# Minibinder variants against Rheacalcin-2

Target, avian Rheacalcin-2: DEQEGCASGWVPFDGRCFGFFPQELSWRRAEGFCQRLGARTHLASIHSEEEHQAIMSMLASSQPYSESEEEVADEEVWIGLHRPMGRRHWEWSDGTKMDYSSWYREGFPRRRACAALEDSTDFASWDTELCSDRKPFICEYHV

Starting binder: MSHKEIVELTIEILKKEAEIKLNEIAERVGSVKNFDIDHEARYFDYLYEKLEEILIALGGKSGENSFYTDEDDQEIAKKMQEWYEEFLEENQ

Folding the sequences together gives this model.
Amino acid sequence: DEQEGCASGWVPFDGRCFGFFPQELSWRRAEGFCQRLGARTHLASIHSEEEHQAIMSMLASSQPYSESEEEVADEEVWIGLHRPMGRRHWEWSDGTKMDYSSWYREGFPRRRACAALEDSTDFASWDTELCSDRKPFICEYHV
Amino acid sequence: MSHKEIVELTIEILKKEAEIKLNEIAERVGSVKNFDIDHEARYFDYLYEKLEEILIALGGKSGENSFYTDEDDQEIAKKMQEWYEEFLEENQ
Repeated sequence: DEQEGCASGWVPFDGRCFGFFPQELSWRRAEGFCQRLGARTHLASIHSEEEHQAIMSMLASSQPYSESEEEVADEEVWIGLHRPMGRRHWEWSDGTKMDYSSWYREGFPRRRACAALEDSTDFASWDTELCSDRKPFICEYHV
Repeated sequence: MSHKEIVELTIEILKKEAEIKLNEIAERVGSVKNFDIDHEARYFDYLYEKLEEILIALGGKSGENSFYTDEDDQEIAKKMQEWYEEFLEENQ
């Protein structure tokens, strides 16, 4: 049952569909992966506390089942936020306006020009990461 | 040293560091023709690291850039992009 037009396994929220991908890719490759899924598909943007909470819930239900009960190291998840060289402002890869943030800290090293959700805060905060690091990621598309 | 001279020096330092890093990557993959977007991303991470080192040497703090204006950042990015494109052409 695909209410609101979301593909199977994607989570609907307010006219958009979000999907978690456990493959670990660099930020740019993750964005390319999302774009290959569909014409208006990108790494996810986040525009409200409510949308952020929906994403957190999706990630909580997407955690892999651990048969060994092994503790997994902290894991960040790419979102579509990046800061191109020569720009001081963060930008969403889908071109939408940056009108909400949930940064873990103030002040960002220039070399960490991409952003990810932090597992250590149950994905409630964003922090900057090296764009070349490989991480799982969230795609989004508009219905 | 004037502000303009500092920006010009920054660009010259970055060019030297960029050449070293790009030659290292090209050696590992055989030629610049074999660069993919992950190689390019690693290169840009390296450039950002070197820019951060320059900022700290000028007395700044990691994170926020108090010495460069938005215009300076745009000039640095423009010059480094032009240099990078020339590097790729010369080493094809």

All structures and outcomes here come from comparing computed models of the complex, not from measurement.

## Glutamate in place of Tyr68

Glutamate at this binder loop position is predicted to destabilize the complex. Tyr68 hydrogen-bonds to target Arg88 through its backbone, and the variant cannot be placed reliably. A backbone bond needs no particular side chain, so that contact alone does not explain the loss.

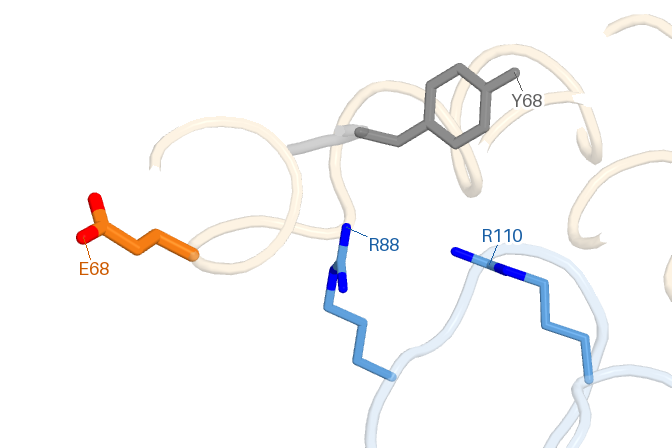
Glutamate (orange) in place of Tyr68 (gray), overlaid on the parent's pose near target Arg88 and Arg110 (blue). Dashes in these pictures mark polar contacts in a single prediction; only those that persist from model to model count as bonds in the text.

## Glutamate in place of Asp70

Predicted binding is much stronger with glutamate at this helix 3 position. Asp70 rests against target Arg88 and forms a salt bridge with it. Glu70 keeps the contact without the bridge, and binder Phe44 leaves target Met85. These changes do not account for the gain. The variant becomes the parent.

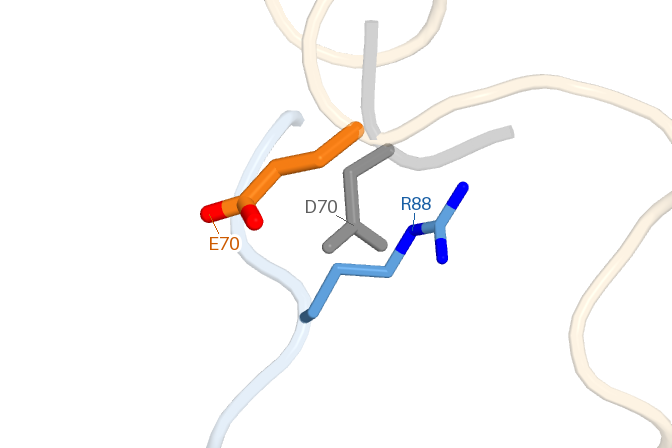
Glutamate in place of Asp70, beside target Arg88.

## Aspartate in place of Glu52

Shortening this helix 2 acid leaves predicted binding about the same. Contact with target Pro109 gives way to a salt bridge with target Arg111, and binder Asp38 gains one with target Arg134. The added charge pairs bring no net benefit, and the parent stays.

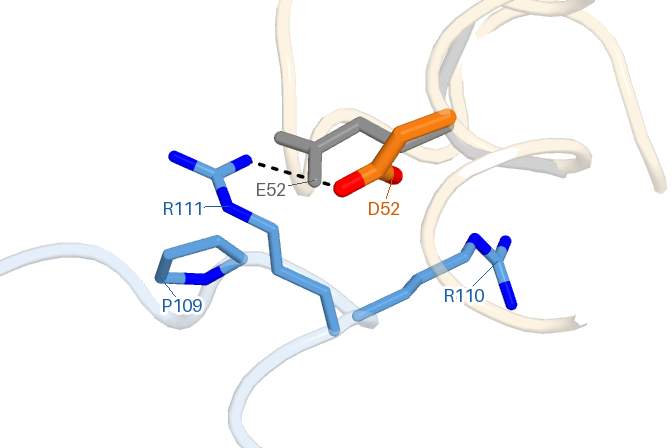
Aspartate in place of Glu52, with target Pro109, Arg110 and Arg111.

## Threonine in place of Asp38

Threonine here in helix 2 is predicted to destabilize the complex greatly. Asp38 hydrogen-bonds to target Ser26 and lies against target Arg29 in a salt bridge. The variant has no dependable pose, plausibly because neutral threonine cannot replace that charge pairing.

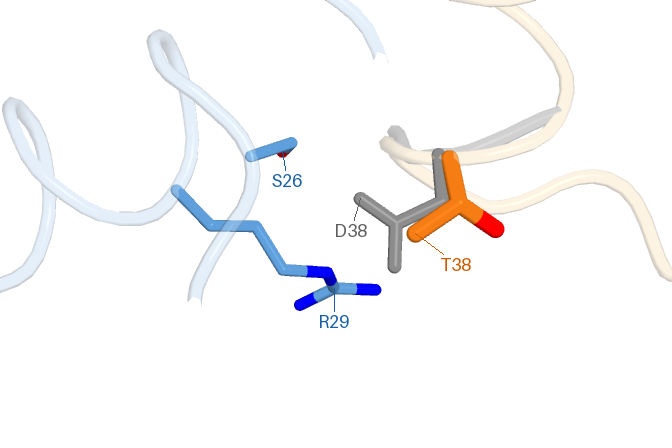
Threonine in place of Asp38, overlaid on the parent's pose near target Ser26 and Arg29.

## Isoleucine in place of Leu51, asparagine in place of Tyr68

Together these mutations make predicted binding much weaker. In helix 2, Leu51 sits against target Arg110, which Ile51 only grazes. Asn68 preserves the loop's backbone bond to target Arg88. Binder Glu52 loses target Pro109, while binder Phe44 regains target Met85. Poorer packing by the β-branched isoleucine may contribute, but neither mutation is tested alone.

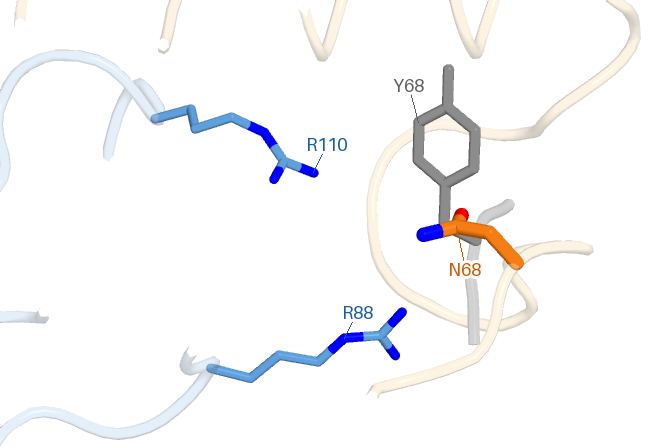
Asparagine in place of Tyr68, with target Arg88 and Arg110.

## Leucine in place of Asp45

Predicted binding is far weaker with leucine at this helix 2 position. Asp45 touches target Leu130 and hydrogen-bonds to the backbone of target Cys131 and Ser132, as well as the Ser132 side chain. A leucine side chain can make none of these bonds, which may be why the variant's placement is uncertain.

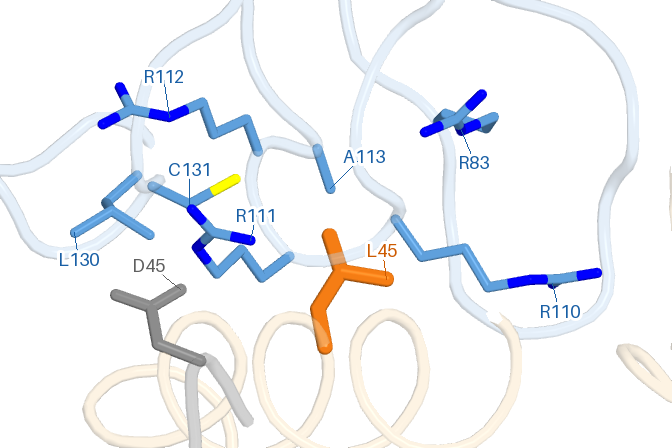
Leucine in place of Asp45, overlaid on the parent's pose near target Arg111, Leu130 and Cys131.

## Tryptophan in place of Asp36, phenylalanine in place of Leu47, glutamate in place of Gly63

This trio is predicted to destabilize the complex severely. In the parent, loop residue Asp36 pairs with target Arg29, Leu47 in helix 2 meets target Met85, and loop residue Gly63 skims target Gly107, Phe108 and Pro109. No reliable pose emerges, and the lost salt bridge cannot be separated from the added bulk as a cause.

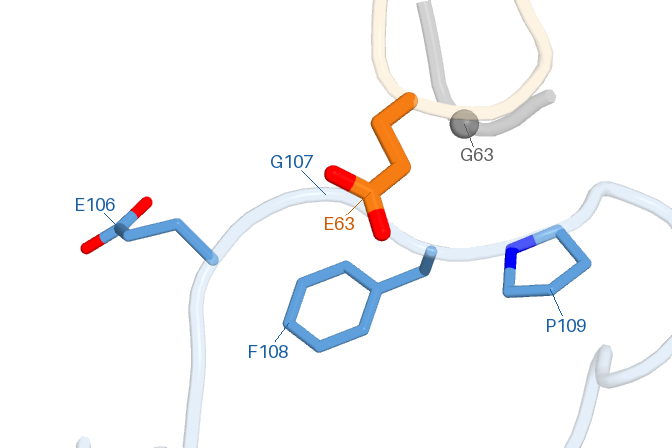
Glutamate in place of Gly63, overlaid on the parent's pose near target Gly107, Phe108 and Pro109.

## Arginine in place of Gly63, aspartate in place of Glu70, proline in place of Asp73

Much weaker predicted binding follows, with no trustworthy pose. In helix 3, Asp73 touches target Gly86 and bridges to target Arg88 and Arg110. Proline removes that charge and may distort the helix. The variant also undoes the favorable Glu70 and adds positive charge near an arginine-rich surface, so all three mutations could contribute.

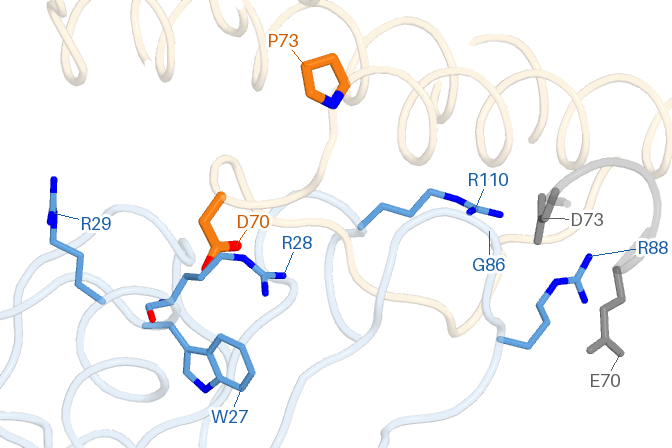
Aspartate in place of Glu70 and proline in place of Asp73, overlaid on the parent's pose with target Gly86, Arg88 and Arg110.

## Phenylalanine in place of Asp45, valine in place of Glu52

Making both helix 2 acids hydrophobic is predicted to destabilize the complex greatly, and the binder's position becomes unclear. Phenylalanine cannot supply the hydrogen bonds from Asp45 to target Cys131 and Ser132, echoing the leucine variant. Valine's effect at the contact with target Pro109 is not isolated.

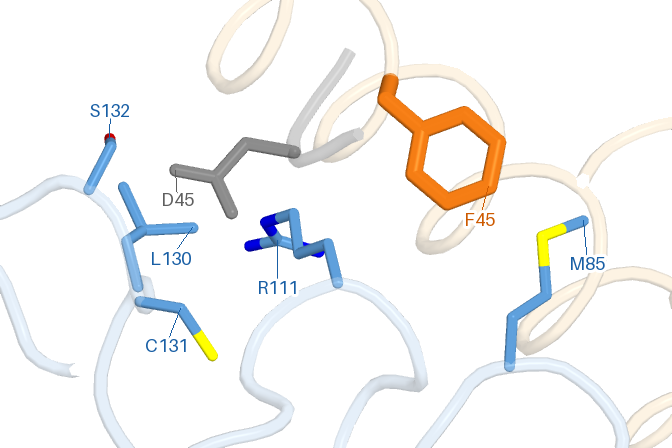
Phenylalanine in place of Asp45, overlaid on the parent's pose near target Leu130, Cys131 and Ser132.

## Leucine in place of Asp36, aspartate in place of Glu70, glutamate in place of Asp73

Predicted binding is far weaker for this combination, which finds no convincing pose. Leucine removes the acid facing target Arg29, and the other mutations change the reach of the acids beside target Arg88. Reverting Glu70 could explain much of the loss by itself.

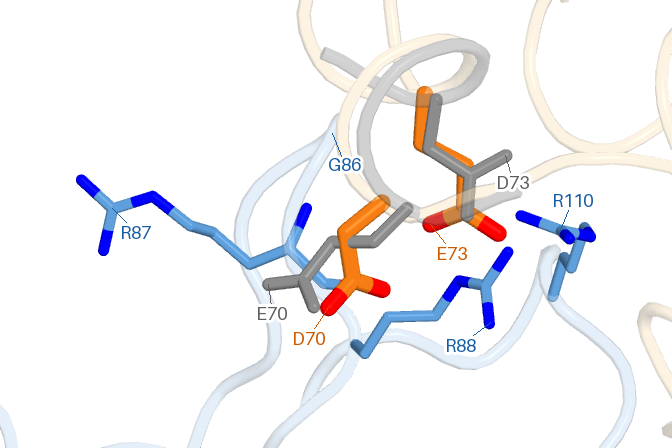
Glutamate in place of Asp73 and aspartate in place of Glu70, overlaid on the parent's pose near target Arg88 and Arg110.

## Glutamate in place of Tyr48, tryptophan in place of Glu70

The pair is predicted to destabilize the complex sharply. Tyr48 in helix 2 lies against target Met85, Arg110 and Arg111 and hydrogen-bonds to the backbone of target Pro84 and Met85. Glutamate probably cannot fill the ring's space, while tryptophan removes an acid beside target Arg88. The new contacts are too uncertain to interpret.

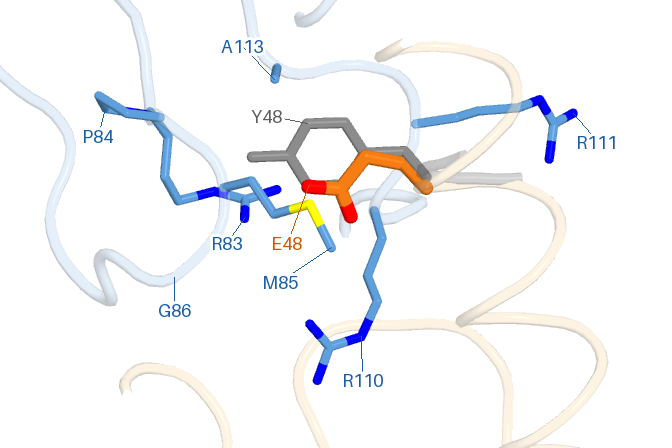
Glutamate in place of Tyr48, with target Pro84, Met85, Arg110 and Arg111.

## Aspartate in place of Ser62

With aspartate in this binder loop, predicted binding is essentially unchanged. Ser62 only brushes target Pro109, and Asp62 makes no lasting contact, suggesting that the added charge finds no partner. The parent is kept.

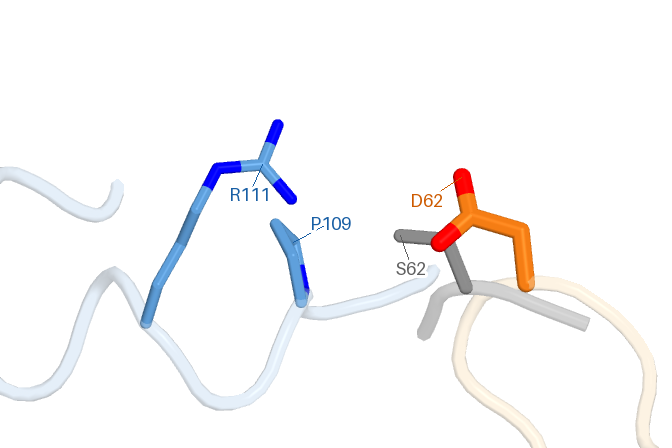
Aspartate in place of Ser62, with target Pro109 and Arg111.

## Serine in place of Thr69

Serine at this loop position gives weaker predicted binding. The backbone bond to target Arg88 persists, and binder Asp38 and Leu55 gain contacts with target Arg134 and Arg110, respectively. The contacts leave the loss unexplained, though threonine's methyl group may help shape the loop.

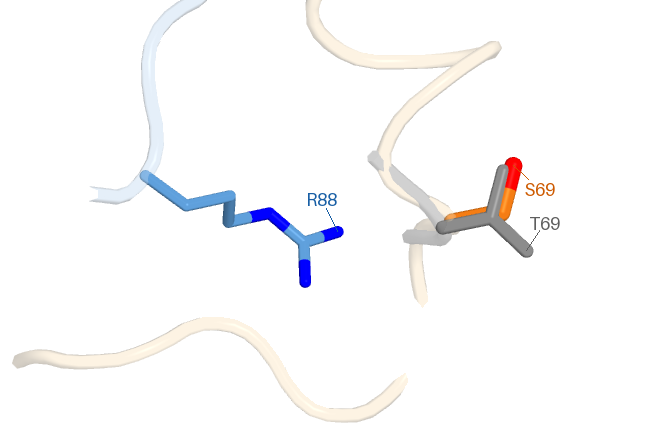
Serine in place of Thr69, beside target Arg88.

## Leucine in place of Ala41, proline in place of Asp45, glutamate in place of Asp73

These mutations are predicted to destabilize the complex heavily, leaving its arrangement unresolved. Ala41 fits against target Ser132, where leucine may crowd. Proline removes the Asp45 hydrogen bonds and may kink helix 2, and a longer acid at 73 could misalign the bridges to target Arg88 and Arg110.

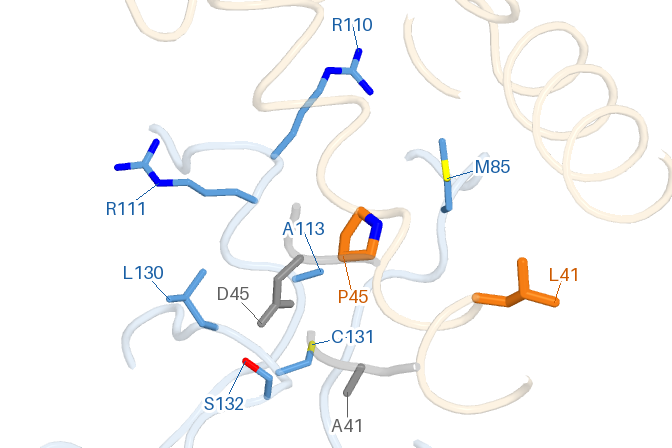
Proline in place of Asp45 and leucine in place of Ala41, overlaid on the parent's pose near target Leu130, Cys131 and Ser132.

## Glutamate in place of Arg42, serine in place of Glu52

These helix 2 mutations are predicted to stabilize the complex greatly. Position 42 only grazes target Ser132 before and after, while position 52 shifts from target Pro109 to Arg111. Binder Phe44 gains contact with target Met85, and binder Asp45 adds packing against target Cys131. Binder Leu47 loses target Met85, and binder Tyr48 loses its bond to that residue's backbone and its contact with target Arg110.

Charge reversal at 42 may suit the basic surface, and a small serine may let the helix settle differently, but their shares are unknown. Both mutations enter the parent.

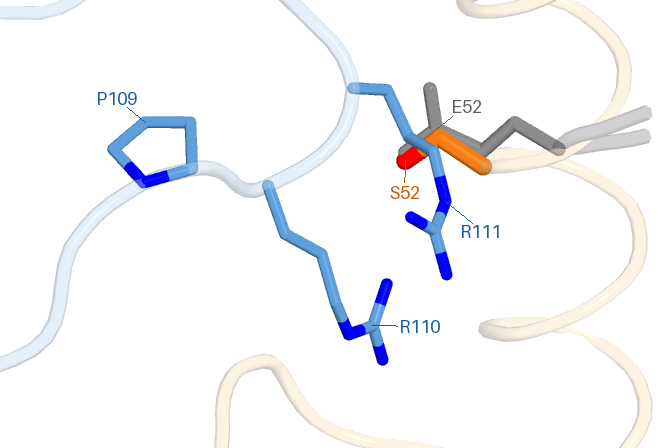
Serine in place of Glu52, with target Pro109, Arg110 and Arg111.

## Lysine in place of Phe44

Predicted binding becomes much weaker with lysine at this helix 2 position. Both side chains touch target Met85, so the difference probably lies in their chemistry. An aromatic ring complements methionine's nonpolar thioether, whereas lysine is flexible and brings positive charge toward an already basic surface.

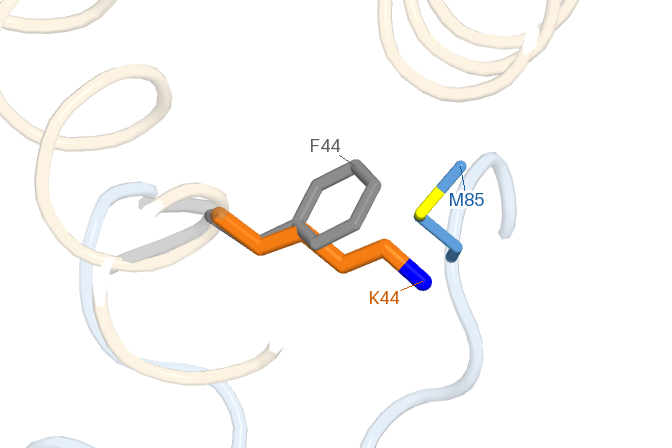
Lysine in place of Phe44, beside target Met85.

## Aspartate in place of Leu55, glutamate in place of Gly63, phenylalanine in place of Met80

Predicted binding is stronger with this set, which is carried forward. Leu55 in helix 2 has no persistent partner, whereas Asp55 bridges to target Arg111. Gly63 only skims target Arg110, but Glu63 forms a salt bridge with target Arg83, lies against target Arg88, Phe108 and Arg111, and bonds through its backbone to Arg88 and Phe108. Position 80 in helix 3 makes no stable target contact either way.

Binder Glu49 also gains a bridge to target Arg110, and binder Ser52 moves its packing to that arginine while bonding to the backbone of target Arg111. The new acids plausibly help, but neither is isolated, and Glu63 also appears in an earlier, unfavorable combination.

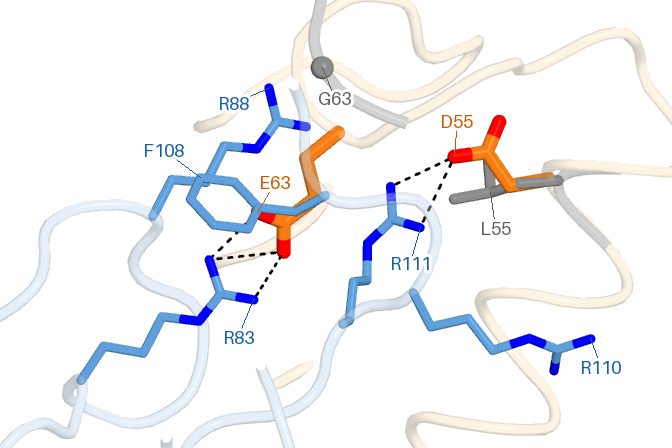
Glutamate in place of Gly63 and aspartate in place of Leu55, with the old binder overlaid on the new pose near target Arg83, Arg88, Phe108 and Arg111.

## Arginine in place of Glu49, tyrosine in place of Leu51

This helix 2 pair is predicted to destabilize the complex greatly. Glu49 bridges to target Arg110 and Arg112 and touches target Leu130, while Arg49 merely rests against target Arg111. Position 51 switches from target Arg111 to Arg110. Binder Asp55, Ser66 and Asp73 gain polar contacts with Arg110, but binder Ser52 loses its contacts and binder Asp45 loses its bond to target Cys131. Charge repulsion is a likely cause, although tyrosine's bulk may also matter.

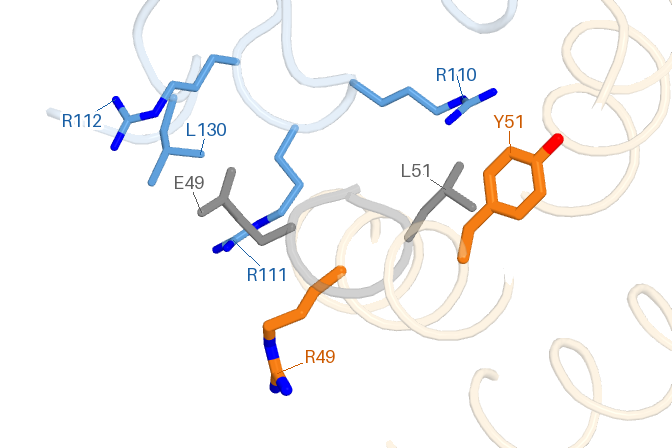
Arginine in place of Glu49 and tyrosine in place of Leu51, with target Arg110, Arg111, Arg112 and Leu130.

## The final design and what the predictions favor

Best design overall: MSHKEIVELTIEILKKEAEIKLNEIAERVGSVKNFDIDHEAEYFDYLYEKLSEIDIALGGKSEENSFYTEEDDQEIAKKFQEWYEEFLEENQ

It carries Glu42, Ser52, Asp55, Glu63, Glu70 and Phe80, and its predicted binding is much stronger than the starting binder's, with a confidently modelled interface.

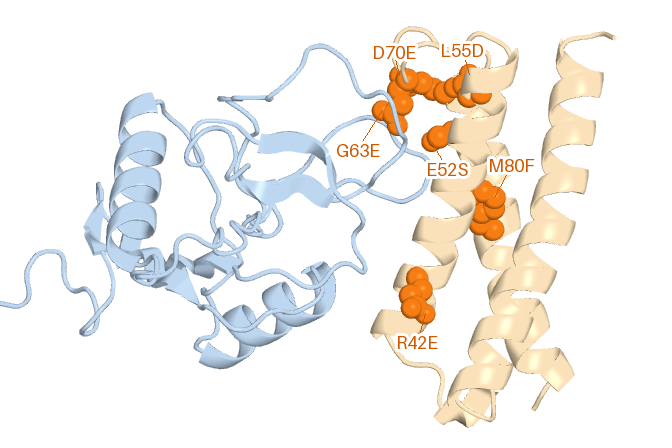
The final complex, with the target pale blue, the binder pale orange and side chains that differ from the start as orange spheres.

The predictions favor acids placed within reach of the target's arginines. Binder Asp36 and Asp38 pair with target Arg29, and binder Glu49 with target Arg110 and Arg112. Binder Asp55, Glu63 and Asp73 between them engage target Arg83, Arg88 and Arg111. Glutamate is preferred over aspartate at binder position 70, and Glu42 with Ser52 is favored as a pair.

Helix 2 also wants a hydrogen-bond acceptor, Asp45, against target Cys131 and Ser132, and the aromatic Phe44 and Tyr48 against target Met85. In the binder loop, Tyr68 and Thr69 are best retained.

The models disfavor hydrophobic residues at binder position 45, threonine at 38 and lysine at 44. On evidence from combined mutations only, they also disfavor arginine at 49 and proline in the contact helices. Extra negative charge or an extra salt bridge does not by itself strengthen predicted binding.